The binder covered a largely nonpolar stretch of helices and an adjoining loop, dotted with charged side chains, on a DUF1232 domain-containing protein from a Saprospirales bacterium.

Target: MDKKELFSAIKKGVKKSGVQLAYSALLMYNAFLRKETPHWARSVITGALVYLICPVDAIPDVTPIVGYTDDLGVLSFALVSIAGYINDDIREKSKEQLSSFCKRYNPRDLQEVDEKL

Starting binder, an 84-residue minibinder: DYEKIKELFKLLALALILLAIYNRTKSKAIKEVIEKLLEYAEKIVDYEIYKDYIKELKEALKNDDEDIEDKFIEYIEEIKEDLQ

All structures and outcomes here were computed, and none was measured. Each candidate added mutations to the parent sequence, the best design up to that point.

## Candidate 1

F9L, L14Y and Y40E changed binder residues that touched, respectively, the target's Val50 and Cys54, Tyr51 and Val66, and Pro60 and Val62. Predicted binding stayed about level, and the parent was kept. Leu9 and Tyr14 retained the old partners, which may explain the tolerance, while Glu40 kept only Val62.

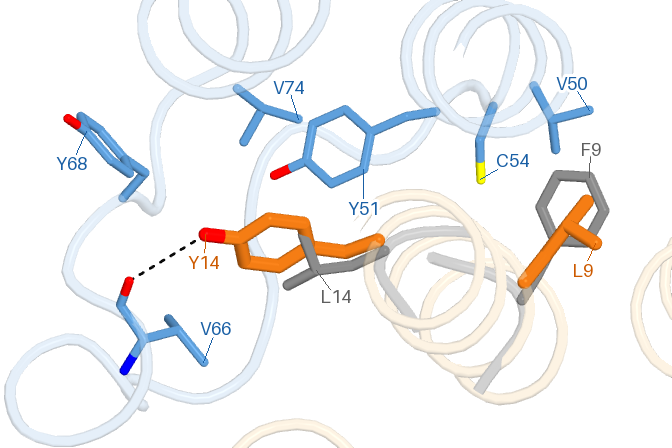
L14Y and F9L near Val50, Tyr51, Cys54 and Val66, with old side chains gray, new ones orange and target residues blue. Dashes in these pictures mark polar contacts in a single prediction; the text follows the consensus of the predictions, so the two can differ.

## Candidate 2

I17L and L37I altered two nonpolar contacts: Ile17 lay against the target's Gly47, Ala48 and Phe77, and Leu37 against its Val62, Ile65 and Val66. The pair was predicted to make the binder less potent than the parent. No reliable structure emerged. Both swaps merely moved a side-chain branch, suggesting that shape mattered at one site or both.

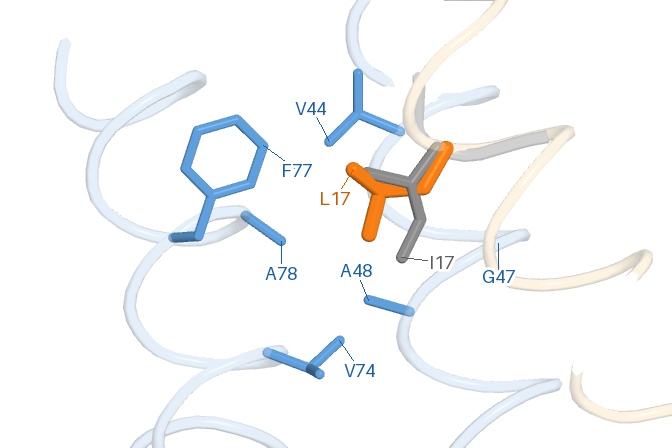
I17L beside the target's Gly47, Ala48 and Phe77.

## Candidate 3

K36R, L37M and K80Q came together. Lys36 had touched the target's Ile65, Leu37 its Val62, Ile65 and Val66, and Lys80 had formed a salt bridge with its Glu5. Modelled association was strongly disfavored relative to the parent. The binder's placement was uncertain, but neutral glutamine could not have preserved the salt bridge, one possible cost.

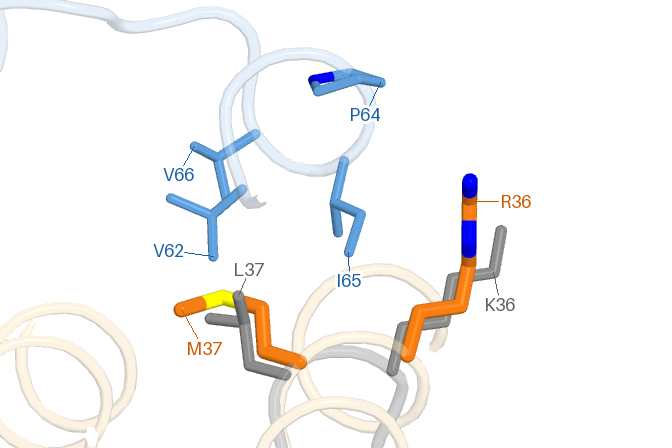
L37M and K36R near the target's Val62, Ile65 and Val66.

## Candidate 4

K10L, L11I and L16V all fell in the first helix. Lys10 had lain along the target's Tyr51, Cys54 and Ile59, hydrogen-bonded to its Val56 backbone and paired with Asp71. Leu11 grazed the target's Val62, and Leu16 met its Gly47. The variant was expected to hold on far more loosely than the parent. Its geometry was unresolved, though leucine lacks the charged tip behind Lys10's polar bonds.

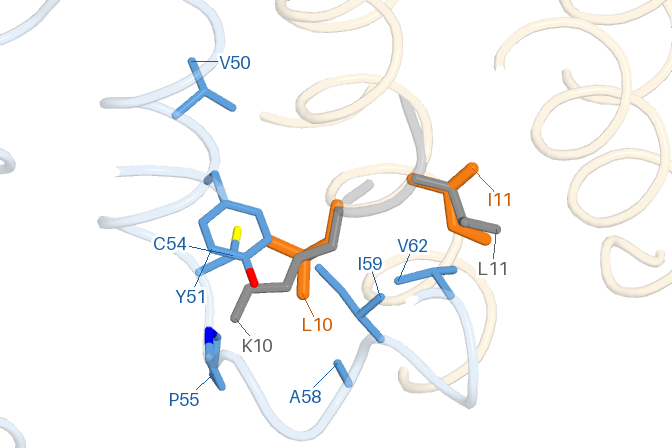
K10L and L11I near the target's Tyr51, Cys54, Ile59 and Val62.

## Candidate 5

L11F enlarged a residue that only brushed the target's Val62, and K80V replaced the partner of its Glu5. The target was predicted to be bound much worse than by the parent. Without a dependable structure, crowding at position 11 and the missing charge both remained plausible causes.

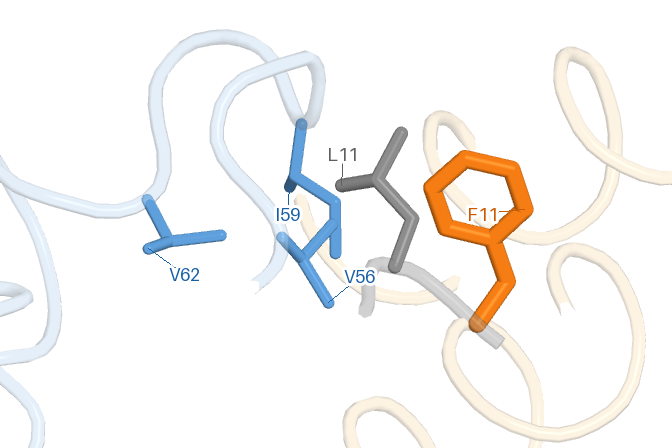
L11F near the target's Val56, Ile59 and Val62.

## Candidate 6

K10L again replaced the lysine that reached the target's Val56 backbone and Asp71, while L14P changed the neighbor of its Tyr51 and Val66. Expected binding fell far below the parent's, and no trustworthy arrangement was found. Besides the loss of lysine's bonds, proline probably disrupted the first helix, since it cannot donate a backbone hydrogen bond.

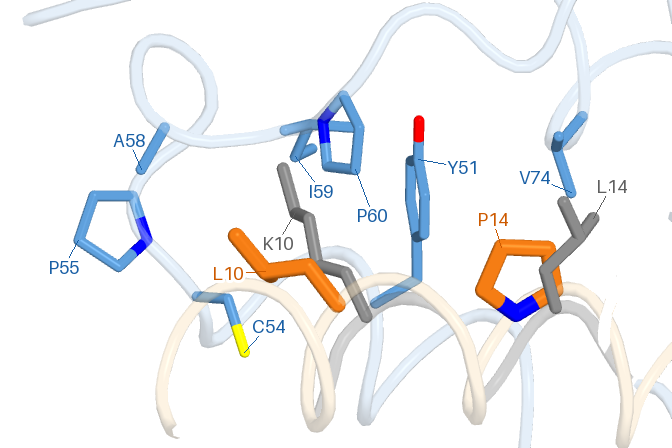
K10L and L14P near the target's Tyr51, Cys54 and Val74.

## Candidate 7

E7R, I21L and N23E were next. Glu7 had touched the target's Pro60 and Ile21 its Phe77, while Asn23 had no steady partner. The trio was predicted to make the binder far more potent, and this became the parent sequence.

Arg7 met the target's Ile59 and formed a salt bridge with Asp61. Leu21 reached its Trp40 and Val44 as well as Phe77, and Glu23 still lacked a steady contact. The binder's Lys10 and Tyr40 added hydrogen bonds to the target's Tyr51 backbone and Asp61, respectively. Better charge matching and fuller nonpolar packing may both have helped.

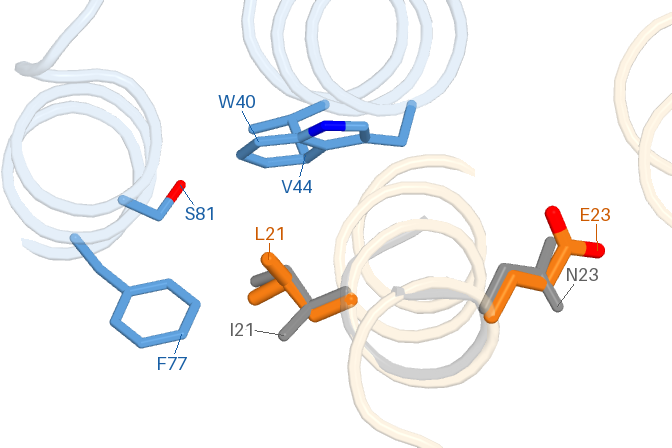
I21L and N23E with the target's Trp40, Val44 and Phe77.

## Candidate 8

L14R, L16K and V33L changed residues that met, in turn, the target's Tyr51 and Val66, its Thr46 and Gly47, and, faintly, its Ile65 and Val66. Computed association was heavily disfavored against the parent. The complex was poorly defined, but burying two new charges on a largely nonpolar surface would likely be costly.

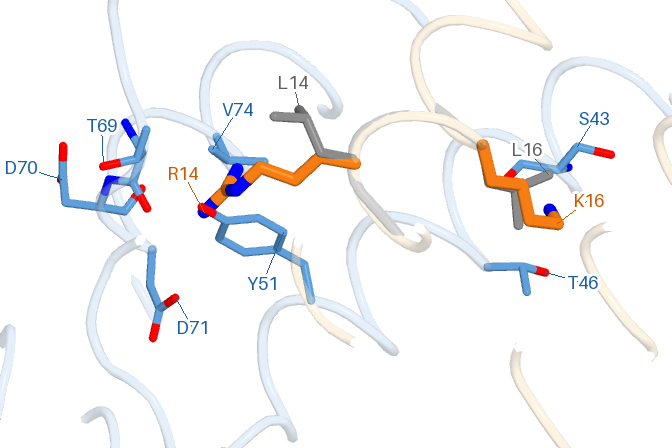
L14R and L16K, laid onto the earlier design's pose, near the target's Thr46, Tyr51 and Asp71.

## Candidate 9

L11F, A13S and Q84L replaced Leu11, now against the target's Ile59, Ala13, against its Val50 and Tyr51, and Gln84, just within reach of its Glu5. The predicted grip was much looser than the parent's. Phe11 added the target's Val62, Ser13 kept alanine's partners, and Leu84 had none. Contacts from the binder's Leu21 to Trp40 and Glu69 to His39 disappeared. Serine's hydroxyl may have suited its nonpolar surroundings poorly, or the ring may have shifted the helix.

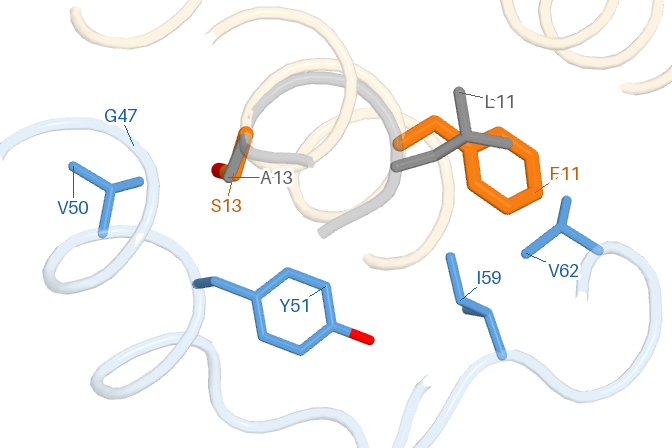
A13S and L11F near the target's Val50, Tyr51, Ile59 and Val62.

## Candidate 10

K10V and L14V shortened Lys10, bonded to the target's loop and Asp71, and Leu14, which rested on its Tyr51 and Val66. The model had the target bound far worse than by the parent, with no clear docking position. Valine offers neither lysine's charge nor leucine's reach and favors helices less, so several costs may have combined.

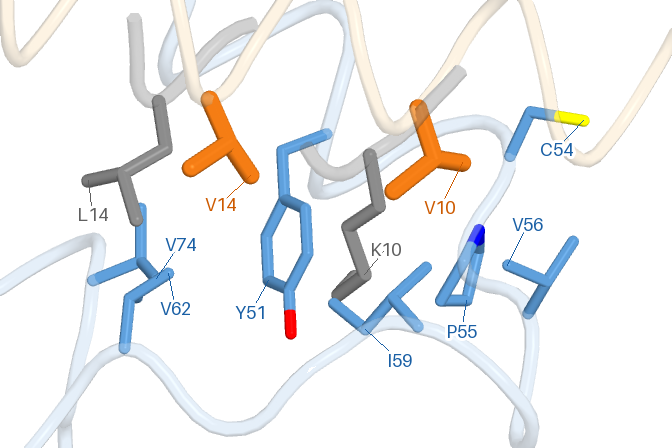
K10V and L14V near the target's Tyr51, Cys54 and Val56.

## Candidate 11

L18F, K80N and Q84Y altered Leu18, which touched the target's Phe77, and the two residues near its Glu5. Binding was expected to decrease relative to the parent. Phe18 gained the target's Val66, but Asn80 only skimmed Glu5, and Tyr84 made glancing contacts with Glu5, Ile53 and Pro55. Losing the salt bridge may have outweighed the added packing.

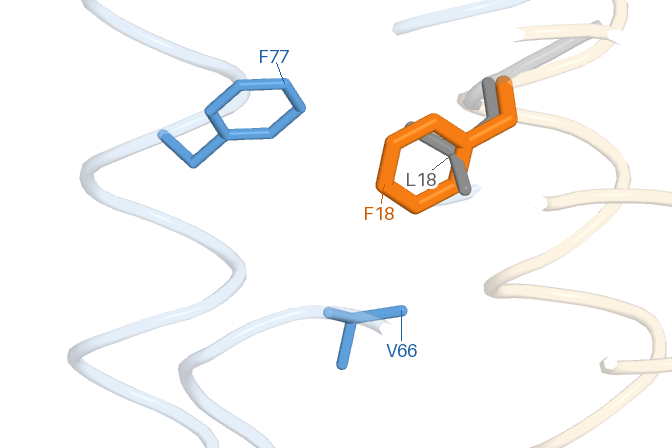
L18F with the target's Val66 and Phe77.

## Candidate 12

R7F, A13L and R24Q replaced Arg7, which met the target's Ile59 and Asp61, Ala13, beside its Val50 and Tyr51, and Arg24, against its Trp40. The set was predicted to leave the binder far less potent than the parent. The structure was too uncertain to read, though leucine may have overfilled alanine's space, and two positive charges were gone.

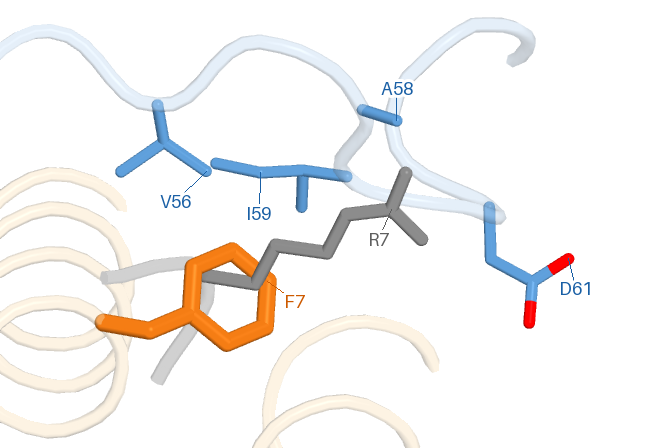
R7F near the target's Ile59 and Asp61.

## Candidate 13

F9Y and L14M changed Phe9, against the target's Val50, Ile53 and Cys54, and Leu14, against its Tyr51 and Val66. Predicted association was much less favorable than the parent's. Tyr9 lost Ile53, while Met14 kept both partners. So small a change in contacts did not explain so large a drop.

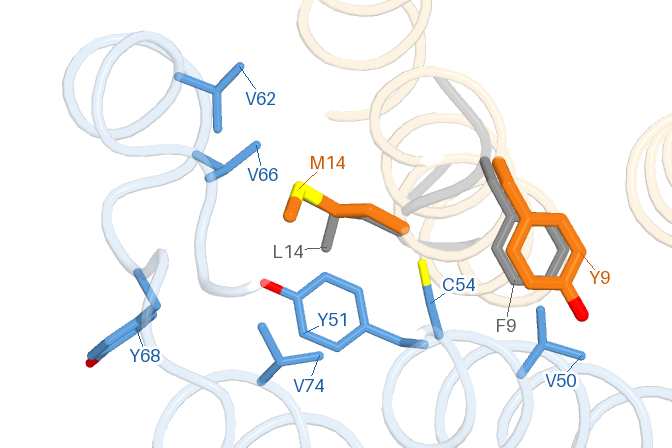
L14M and F9Y near the target's Val50, Tyr51, Cys54 and Val66.

## Candidate 14

R24M and K80F put nonpolar side chains where the binder met the target's Trp40 and Glu5. The computed hold was far looser than the parent's, and the binding mode was unclear. Arginine's attraction to an aromatic ring, lysine's salt bridge, or both may have been missed.

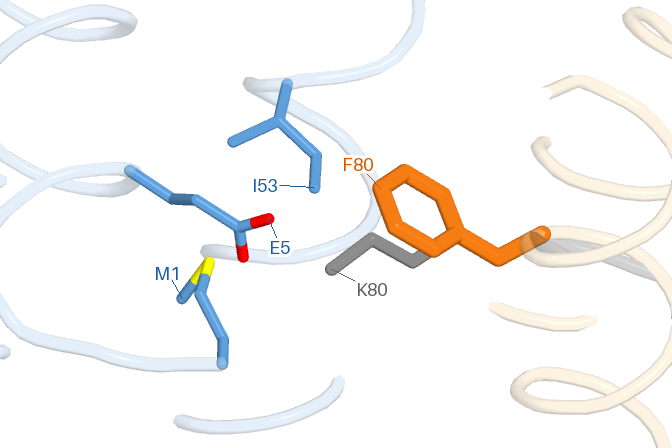
K80F near the target's Met1, Glu5 and Ile53.

## Candidate 15

I17L returned, with A20G and K36N. Ile17 had touched the target's Gly47, Ala48 and Phe77, Ala20 its Ser43 and Val44, and Lys36 its Ile65. The target was predicted to be bound better, making this the parent sequence.

Leu17 added the target's Val44 and Ala78, Gly20 made only light contacts, and Asn36 kept Ile65. The binder's Glu23 now hydrogen-bonded to the target's His39, while Leu18 drew back from Phe77. Glycine may have made room for Leu17. Alternatively, L37I may have caused the earlier loss with I17L.

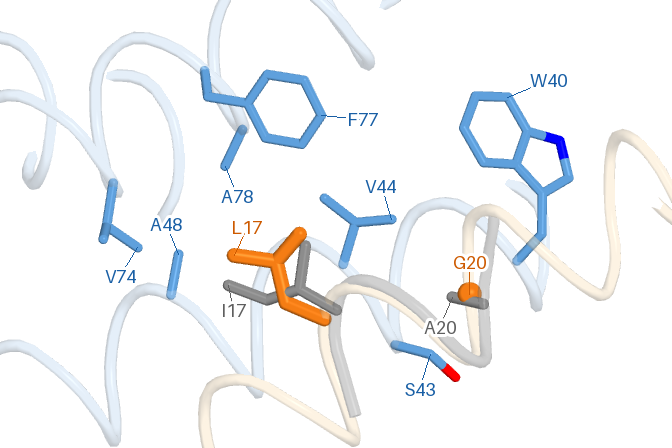
I17L and A20G near the target's Ser43, Val44, Phe77 and Ala78.

## Candidate 16

E23L, V33F and L37F changed Glu23, which met the target's His39 and Trp40, Val33, at the fringe of its Ile65 and Val66, and Leu37, which touched both plus Val62. Expected binding dropped steeply from the parent's. Leu23 lost the hydrogen bond, Phe33 met Ile65, and Phe37 kept only Val62. The binder's Arg7 also lost its salt bridge. The two rings may have been too bulky to settle against this patch.

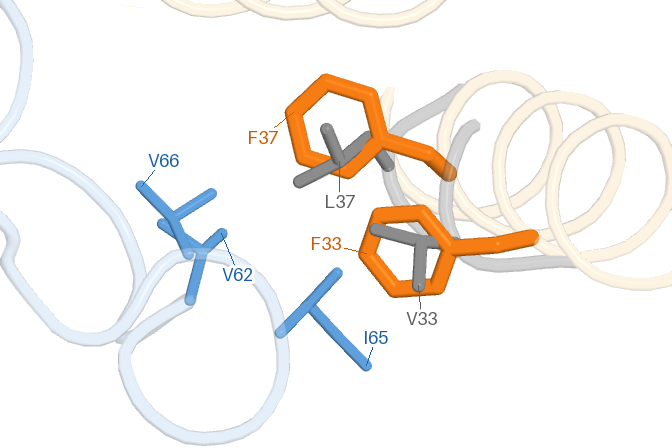
L37F and V33F against the target's Val62, Ile65 and Val66.

## Candidate 17

K6Q and L18Y replaced Lys6, beside the target's Pro55 and Val56, and Leu18, now scarcely reaching its Phe77. The pair was predicted to make the binder more potent than the parent and was kept. Gln6 retained only Val56, while Tyr18 contacted both Val66 and Phe77. The binder's Leu14 gained the target's Val74, though Arg7 lost its salt bridge. As with Phe18, a ring spanned two nonpolar partners, and here, with Lys80 intact, that may have paid off.

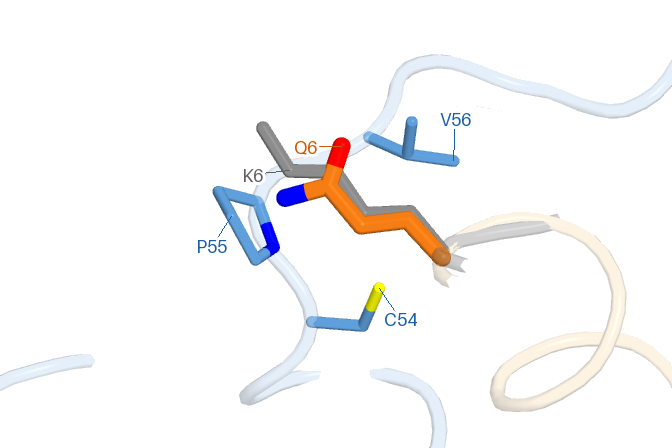
K6Q beside the target's Cys54, Pro55 and Val56.

## What the target wants

Candidate 17 was the best design overall, with a confidently modelled interface and far stronger predicted binding than the start. It carried K6Q, E7R, I17L, L18Y, A20G, I21L, N23E and K36N.

Final binder: DYEKIQRLFKLLALALLYLGLYERTKSKAIKEVIENLLEYAEKIVDYEIYKDYIKELKEALKNDDEDIEDKFIEYIEEIKEDLQ

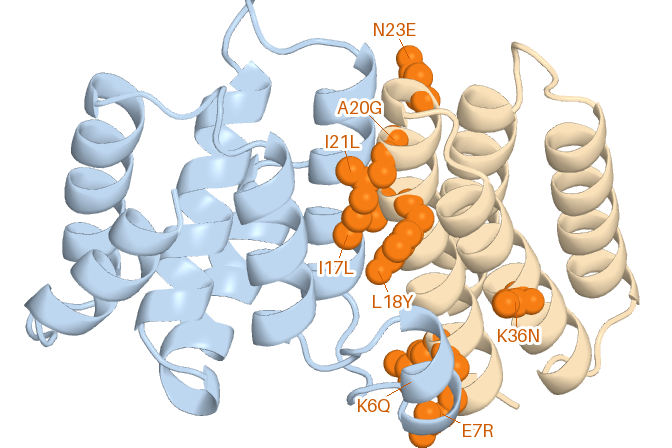
The final complex, with the target pale blue, the binder pale orange and side chains that differ from the start as orange spheres.

Because mutations always came in groups, the lessons for single positions remained inferences. The predictions favored a mostly nonpolar face on the binder's first helix: Phe9, small Ala13 and Leu14 around the target's Val50 and Tyr51, then Leu17, Tyr18 and Leu21 around its Phe77, with little bulk at position 20. On the second helix, they favored Leu37 against the target's Val62, Ile65 and Val66.

They also favored specific polar partners: Lys10 for the target's loop backbone and Asp71, Lys80 for its Glu5, Glu23 and Glu69 for its His39, and Arg24 beside its Trp40. Every candidate that replaced Lys10, Ala13, Arg24, Leu37 or Lys80 was predicted to bind worse. Those swaps looked best avoided, along with a ring at position 11, charges at 14 and 16, and proline within the first helix.